The ferric uptake regulation protein, a bacterial regulator of iron homeostasis, posed a mixed problem in recognition. Its helices and loops set acidic, basic and neutral polar groups among scattered nonpolar side chains, so a binder had to cover hydrocarbon surface without stranding a charge away from water.

Target sequence: MKAKVSHDDRSSGHAHAQTPNLEHFRTVLHEHMLKRGLRTTDQRKLIVETFFHSPNHVSIEELLAEVRRQDPKVGYATVYRTLKLLTECGVAFERKFGDGLTRYELADEESHHDHLICVDCNKIIEFEEPKIEELQERVAARYGFVLKSHKHEMYGTCSECQAKARGSIRRTGN

Starting antibody Fv: VH: QVQLQESGPGLVKPSQTLSLTCSFSGFSLSDDNYEVGWIRQPSGKGLEWLAHISSFDFKLYNPSLKSRLTISKDTSKNQVSLKITSVTAADTAVYFCARAGRREYSIGSWGQGTLVTVSS VL: DIQMTQSTSSLSASVGDRVTITCRASQSIINSLNWYQQKPGKAVKLLIYWASNLQSGVPSRFSGSGSGTDYTLTISSLQQEDFATYFCQQASSFTITFGQGTKLEIK

Predicted complex (target, then binder):
């Protein structure tokens, strides 16, 4: 299994190319909001644009804090509702880590990014395996689903933590 | 080929405004995937991030310096500018222009830097 | 907000040595950690991004590892050209911060 980190661009911050551009995501959200009878407000636009430029795996608290630097009147509930809209239309993915914190990421990180998470040291390996993707789609179709999105996180012990545990046992006498 | 070049005054007197310009080539800030920003390094010291700006005019500033910093861009000229008001000797540093990817904030392209000295 | 600490400011080593440089974050940064090399008179160079991914054009003797708050840069067999200052940098928050740097010197 080979870990894949975003794109094969190696010349620097070239998170370029086949990722969806942000204008596409703005359009998708706009259409979703129209279907829901919602209008774009200045506060929602600020939240959305701040999220588009957020670090990976941003929490509501982090996003709220940064948004408030520009508009102190923005509340937690407005940020939460905006993130739920983004999640509903597939622009954002909600993730939970072993520590119970909920975080959000933008789908332009190849929306099918899967994670291996070490429960001992919290190492995260992002990977993509086409055969897993293929099987997920086939299972969905077998049960009559049109797959919109998926979350795939596997929890275990990484090779470094396995080695430390074995080394400790040998050194401490067995 | 990505290139970034800093232009600045070399010497600035205390209390004045320091103005820096970055001219770049090989990419455009009209592309949502890139951000251009400024990092400085006082002599013999570490790197300090100052600010960066994106295609959508989204700006982030180092909060410890935010009241003194203004970043702006001219997309048609492939330029990004930084102003630092009310400079003191503590602002003497090499100033780097740099391009980062939006997703990783990894800074893969750096200018050579320009020295700015604040002295009376 | 997130403080990055490189506890060793200077490190002496010989060509061929295995060198490990450490970096600690004041809170978990979920592998949002980059490593840079700086030599006098040269442009700063990105080595490792996302804790463990080798930047294009960087020799395979460089590697990164770690998780949570603790990260390391390893040079498996030090070469003459590797004597430089190394910085870690976090990108887990809206504020970008660097470690203080570790200068790698000839023993």

Every structure and binding change described here was computed, and none was measured. Numbering runs sequentially along each chain, with binder residues marked VH or VL. Each mutant was built on the best design so far, the working design, and compared with it.

The first mutant, VH F56L/R99L with VL I30F, was predicted to reduce affinity. VH F56 had rested against target R26 and E49, and VL I30 against target H57, F97, R103 and I124, while VH R99 had no stable partner. The mutant could not be placed reliably, so the cost of reshaping either contact remained unclear. The starting design was retained.

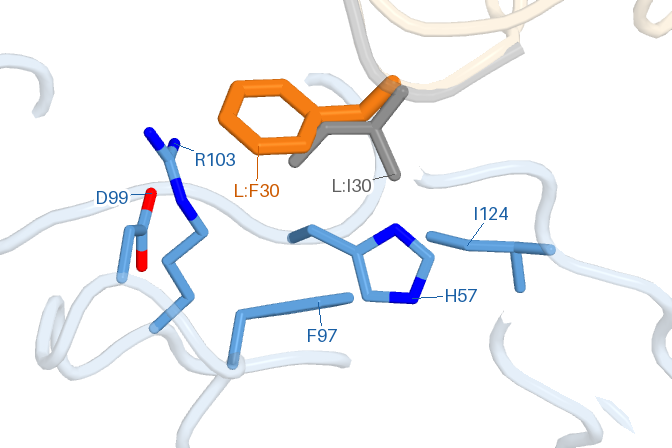
VL I30F is overlaid on the earlier pose, with the old side chain gray, the new one orange, and target H57, F97, R103 and I124 blue. The close-ups each come from a single predicted structure, whose polar contacts are dashed; the text goes by what most predictions agree on, which may be fewer bonds.

When VH Y34R/R99A/Y105E/S109A was made, predicted binding went down sharply. Of these residues, only VH Y34 had engaged the target, lying against its H16. Loss of that ring contact or the redistribution of charge around the VH loops may have mattered, but no dependable pose emerged to distinguish them.

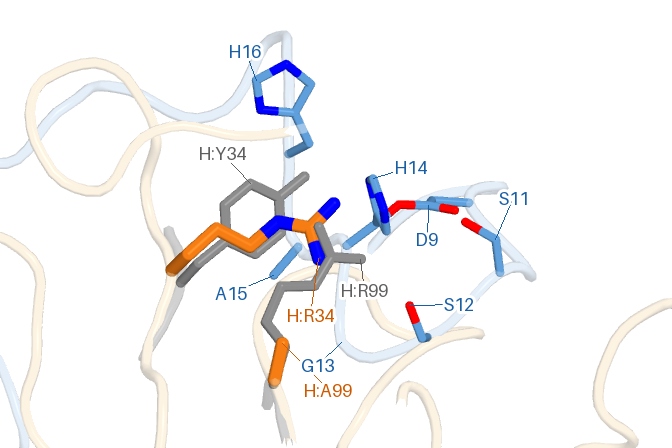
VH Y34R/R99A is overlaid on the earlier pose near target H14, A15 and H16.

The computed affinity of VH D31S with VL N53W/F94Y decreased greatly. VL F94 had nestled among target T50, S54, P55, V58, L63 and E66, whereas the other two positions had made no lasting contact. Tyrosine's hydroxyl could have been hard to accommodate in that pocket, although the substitution was not isolated and the mutant's placement was uncertain.

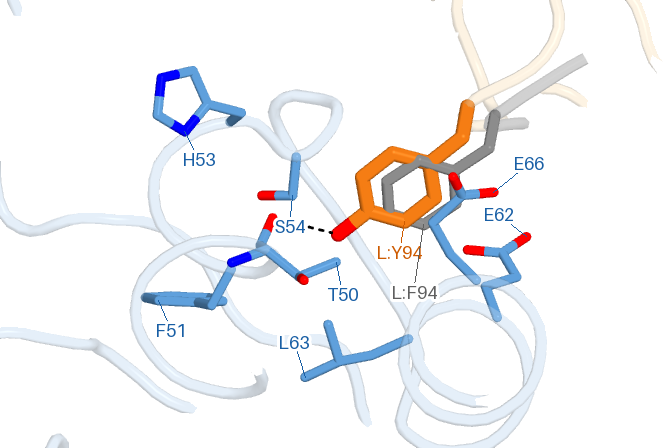
VL F94Y is shown among target T50, S54, L63 and E66.

The predicted effect of VH D31A/D32L/Y34S/F56R was much weaker binding. VH D32 had touched target L22 and formed a salt bridge with target R26, which leucine could not reproduce. Arginine at VH 56 would also have brought positive charge toward that same target arginine, and VH Y34S removed the ring beside target H16. With no reliable pose, electrostatic mismatch remained an inference.

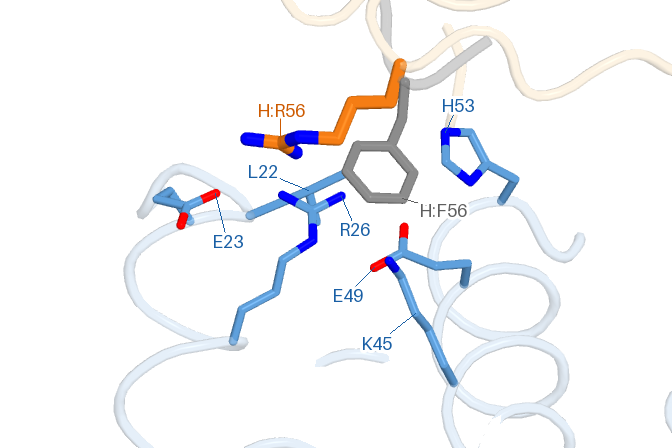
VH F56R is overlaid on the earlier pose near target R26, E49 and H53.

With VH F58S/R99S and VL W50T present, the binder's modelled hold loosened. VH F58 had covered target T50 and H53, and VL W50 had leaned on target N56; their small polar replacements made no steady contact. The binder shifted, also losing the hydrogen bond from VH S54 to target H53 and the contact of VH F56 with target R26. Lost aromatic surface was a plausible cause.

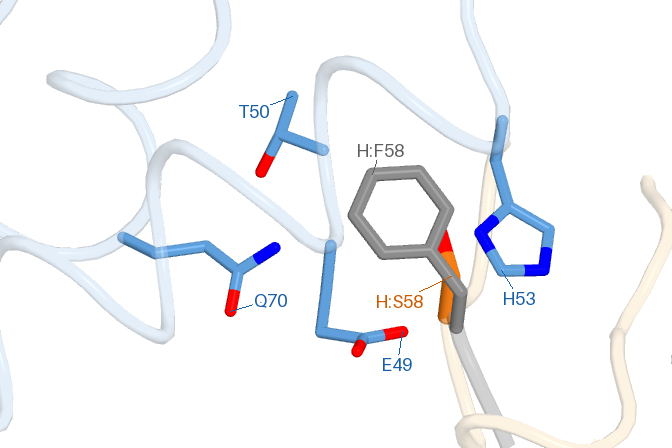
VH F58S is shown beside target E49, T50 and H53.

VH Y105R with VL I96M was set against the working design, still the original, and its predicted binding was superior. The arginine reached target P55 where tyrosine had found no partner, while VL 96 stayed out of contact. In the shifted pose, VH R103 gained a hydrogen bond to target N56, VH S54 settled against target H53, and VH F58 met target E49. These gains apparently outweighed the loss of the VH D32 salt bridge and of some packing by VH F56 and VL I30. Both substitutions were carried forward.

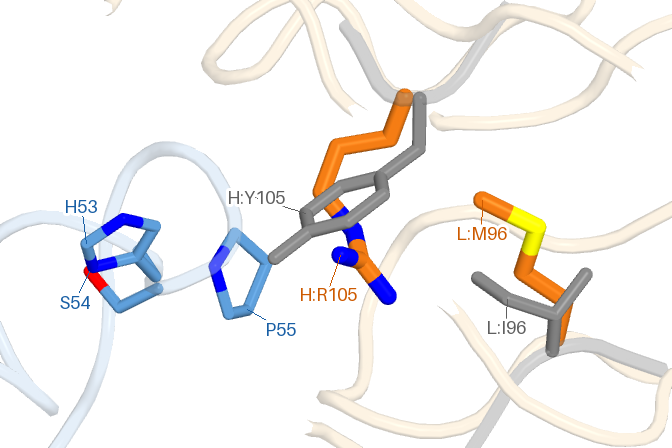
VH Y105R and VL I96M are shown with target H53, S54 and P55.

VH D32V with VL Y49Q/N53F was predicted to reduce affinity severely. VL Y49 had lain along target S6 and H7 and hydrogen-bonded to the latter's backbone, and glutamine kept none of this. The valine met target T19 in place of L22, and the phenylalanine only grazed target E128. The VH aromatic contacts also rearranged as the binder moved, so the cost may have been shared. The mutant was dropped.

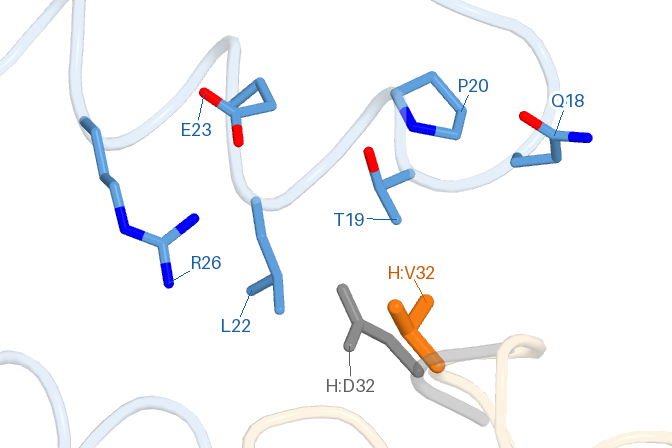
VH D32V is shown near target T19, L22 and R26.

When VH S30T/S55A/F56D was introduced, computed binding went up. Phenylalanine at VH 56 had merely rested on target R26, but aspartate formed a salt bridge with it and a hydrogen bond to target H53. This seemed to outweigh both the nearby negative charge of target E49 and the contacts that VH S54 and R102 lost with target H53. The other two positions had no steady partners, making aspartate the likeliest contributor, though it was not tested alone. All three substitutions joined the working design.

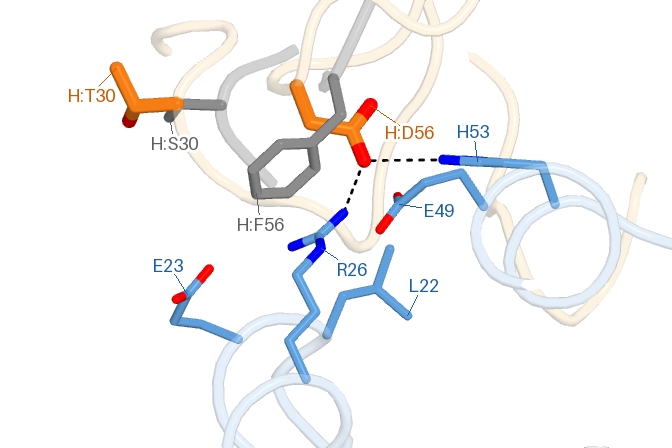
VH S30T/F56D is shown with target R26, E49 and H53.

The modelled affinity of VH D56N/L60R/R102W with VL F94Y fell steeply. The substitutions neutralized the new partner of target R26, replaced a leucine lying on target E66, and again added a hydroxyl to VL F94. They also removed VH R102, which had touched target L22 and hydrogen-bonded to the backbone of target F52. No trustworthy pose resulted, and any of these changes could have contributed.

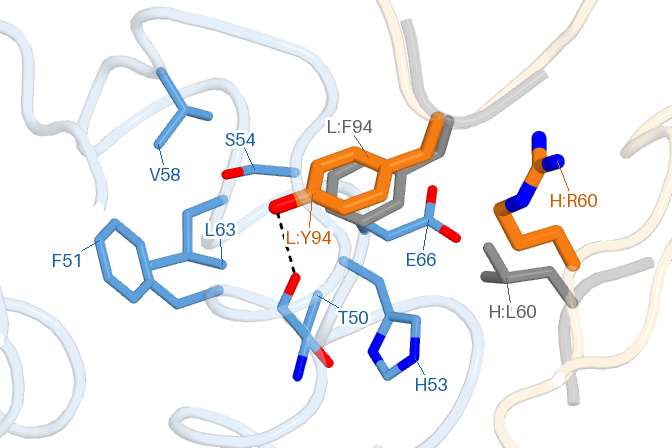
VL F94Y and VH L60R are shown with target T50, V58, L63 and E66.

The expected effect of VH S54N with VL Y49P/S56G/S93L was far weaker binding. In the working design these residues had only brushed target H53, H7, D8 and P55, so their contacts did not explain the result. Proline may have distorted the VL framework, but the mutant gave no reliable complex in which to examine this.

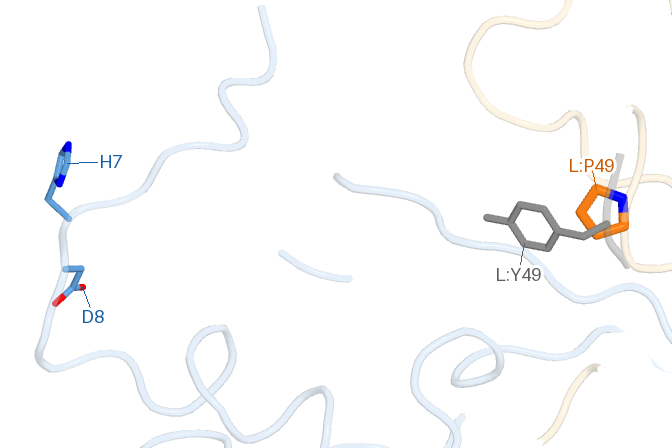
VL Y49P is shown beside target H7 and D8.

With VH D32Y and VL F94H in place, the predicted hold loosened greatly. The tyrosine spread over target P20, N21 and L22 and hydrogen-bonded to target D108, but forfeited the salt bridge to target R26 that the working design had regained. The histidine hydrogen-bonded to target S54 and the backbone of target T50 while losing phenylalanine's contacts with target V58 and L63. In the shifted pose, new polar bonds apparently failed to repay the lost nonpolar packing and charge pairing.

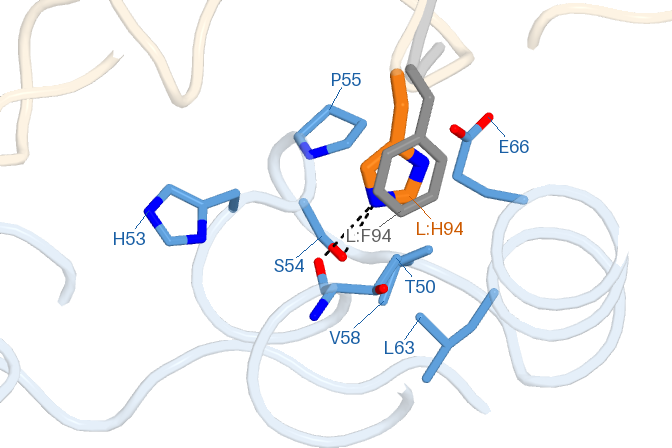
VL F94H is shown among target T50, S54, V58 and L63.

VH D32Y/F58T/R102L was compared with the same working design, and its computed binding was far inferior. It removed the carboxylate paired with target R26, the ring covering target E49, T50 and H53, and the arginine bonded to the backbone of target F52. The complex could not be modelled with confidence, and these losses could not be separated.

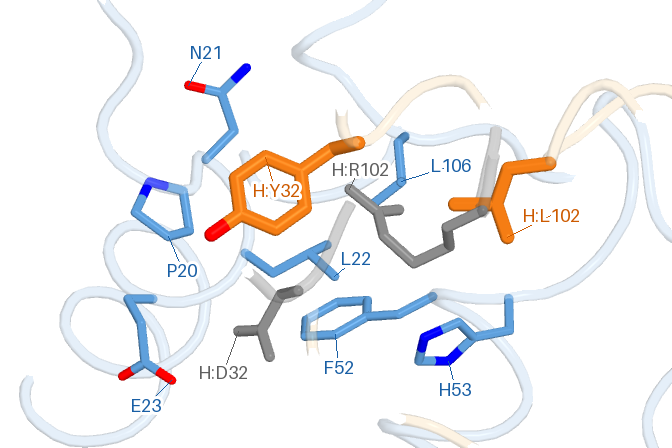
VH D32Y/R102L is shown near target L22, F52 and H53.

VH S106H with VL I30L/W50Q/A91G was predicted to enhance affinity. The substituted residues' own contacts did not explain why: VL L30 kept target R103 but lost target H57 and I124, and VL Q50 gave up tryptophan's contact with target E126. VH H106 had no steady partner, and VL G91 still only skimmed target P55. The benefit may have come from a shift that brought VH R102 onto target H53 and VH R105 onto target P55. This mutant became the working design.

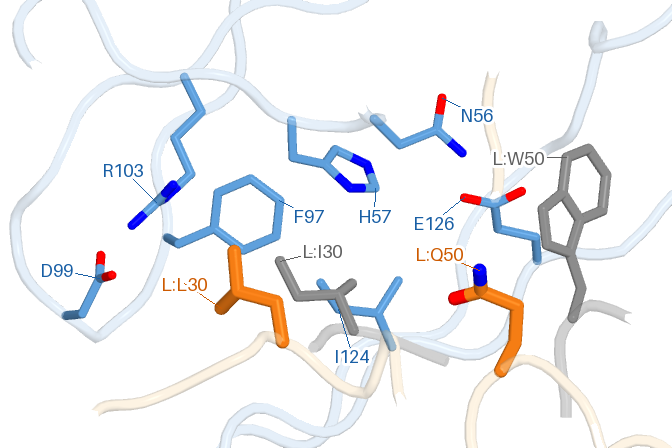
VL I30L/W50Q is shown with target H57, R103, I124 and E126.

When VH R102E/R103A was made, predicted binding dropped steeply. VH R102 had formed a salt bridge with target D108 alongside its contacts with target L22, F52 and H53, and VH R103 had hydrogen-bonded to target N56 and S111. Glutamate would probably have repelled the target aspartate, and alanine could offer no side-chain hydrogen bonds, though no secure pose supported this reading. Neither substitution was kept.

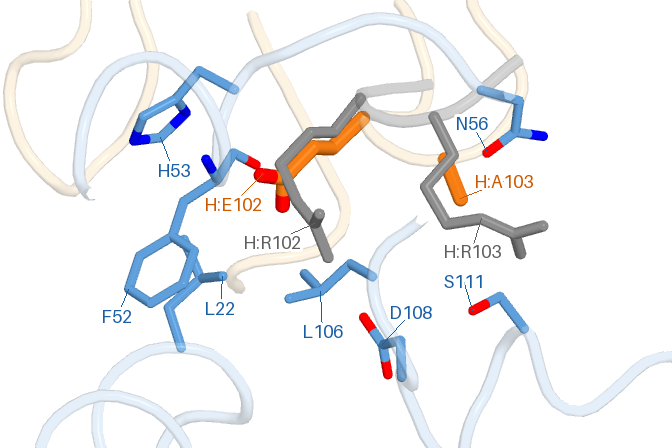
VH R102E/R103A is overlaid on the earlier pose near target F52, N56, D108 and S111.

The best design overall carried VH S30T/S55A/F56D/Y105R/S106H and VL I30L/W50Q/A91G/I96M. Its interface was modelled with confidence, and it was predicted to bind far better than the starting Fv.

Final sequence: VH: QVQLQESGPGLVKPSQTLSLTCSFSGFSLTDDNYEVGWIRQPSGKGLEWLAHISADDFKLYNPSLKSRLTISKDTSKNQVSLKITSVTAADTAVYFCARAGRRERHIGSWGQGTLVTVSS VL: DIQMTQSTSSLSASVGDRVTITCRASQSILNSLNWYQQKPGKAVKLLIYQASNLQSGVPSRFSGSGSGTDYTLTISSLQQEDFATYFCQQGSSFTMTFGQGTKLEIK

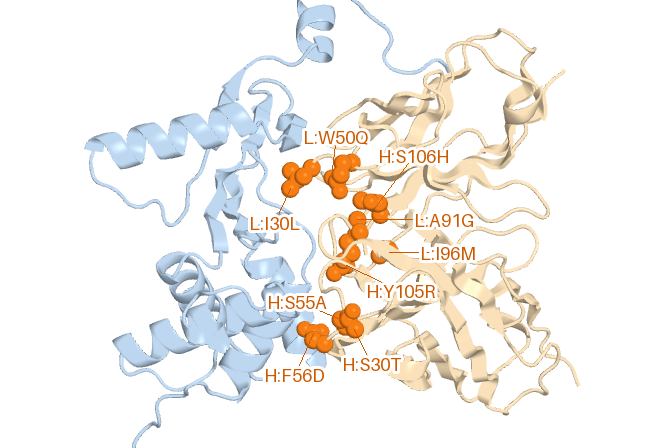
The final complex is shown with the target pale blue, the binder pale orange, and the side chains that differ from the start as orange spheres.

The predictions favored aromatic anchors flanked by matched charges. Phenylalanine suited VL 94, in the pocket lined by target P55, V58 and L63, and VH 58, across target E49, T50 and H53. Aspartate suited VH 56, opposite target R26, and VH 32, beside target L22. Arginines at VH 102, 103 and 105 supplied hydrogen bonds along the target's F52 to N56 stretch, with VH R102 also pairing with target D108. Leucines at VH 60 and VL 30 added packing against target E66 and R103, respectively.

The predictions disfavored mutants that made the VL 94 ring polar, shrank VH F58, placed positive charge at VH 56, or replaced VH D32, VH R102 or VL Y49. Because substitutions always came in groups, each preference was an inference, but together they favored preserving the anchors and pairing the target's charges over simply adding contacts.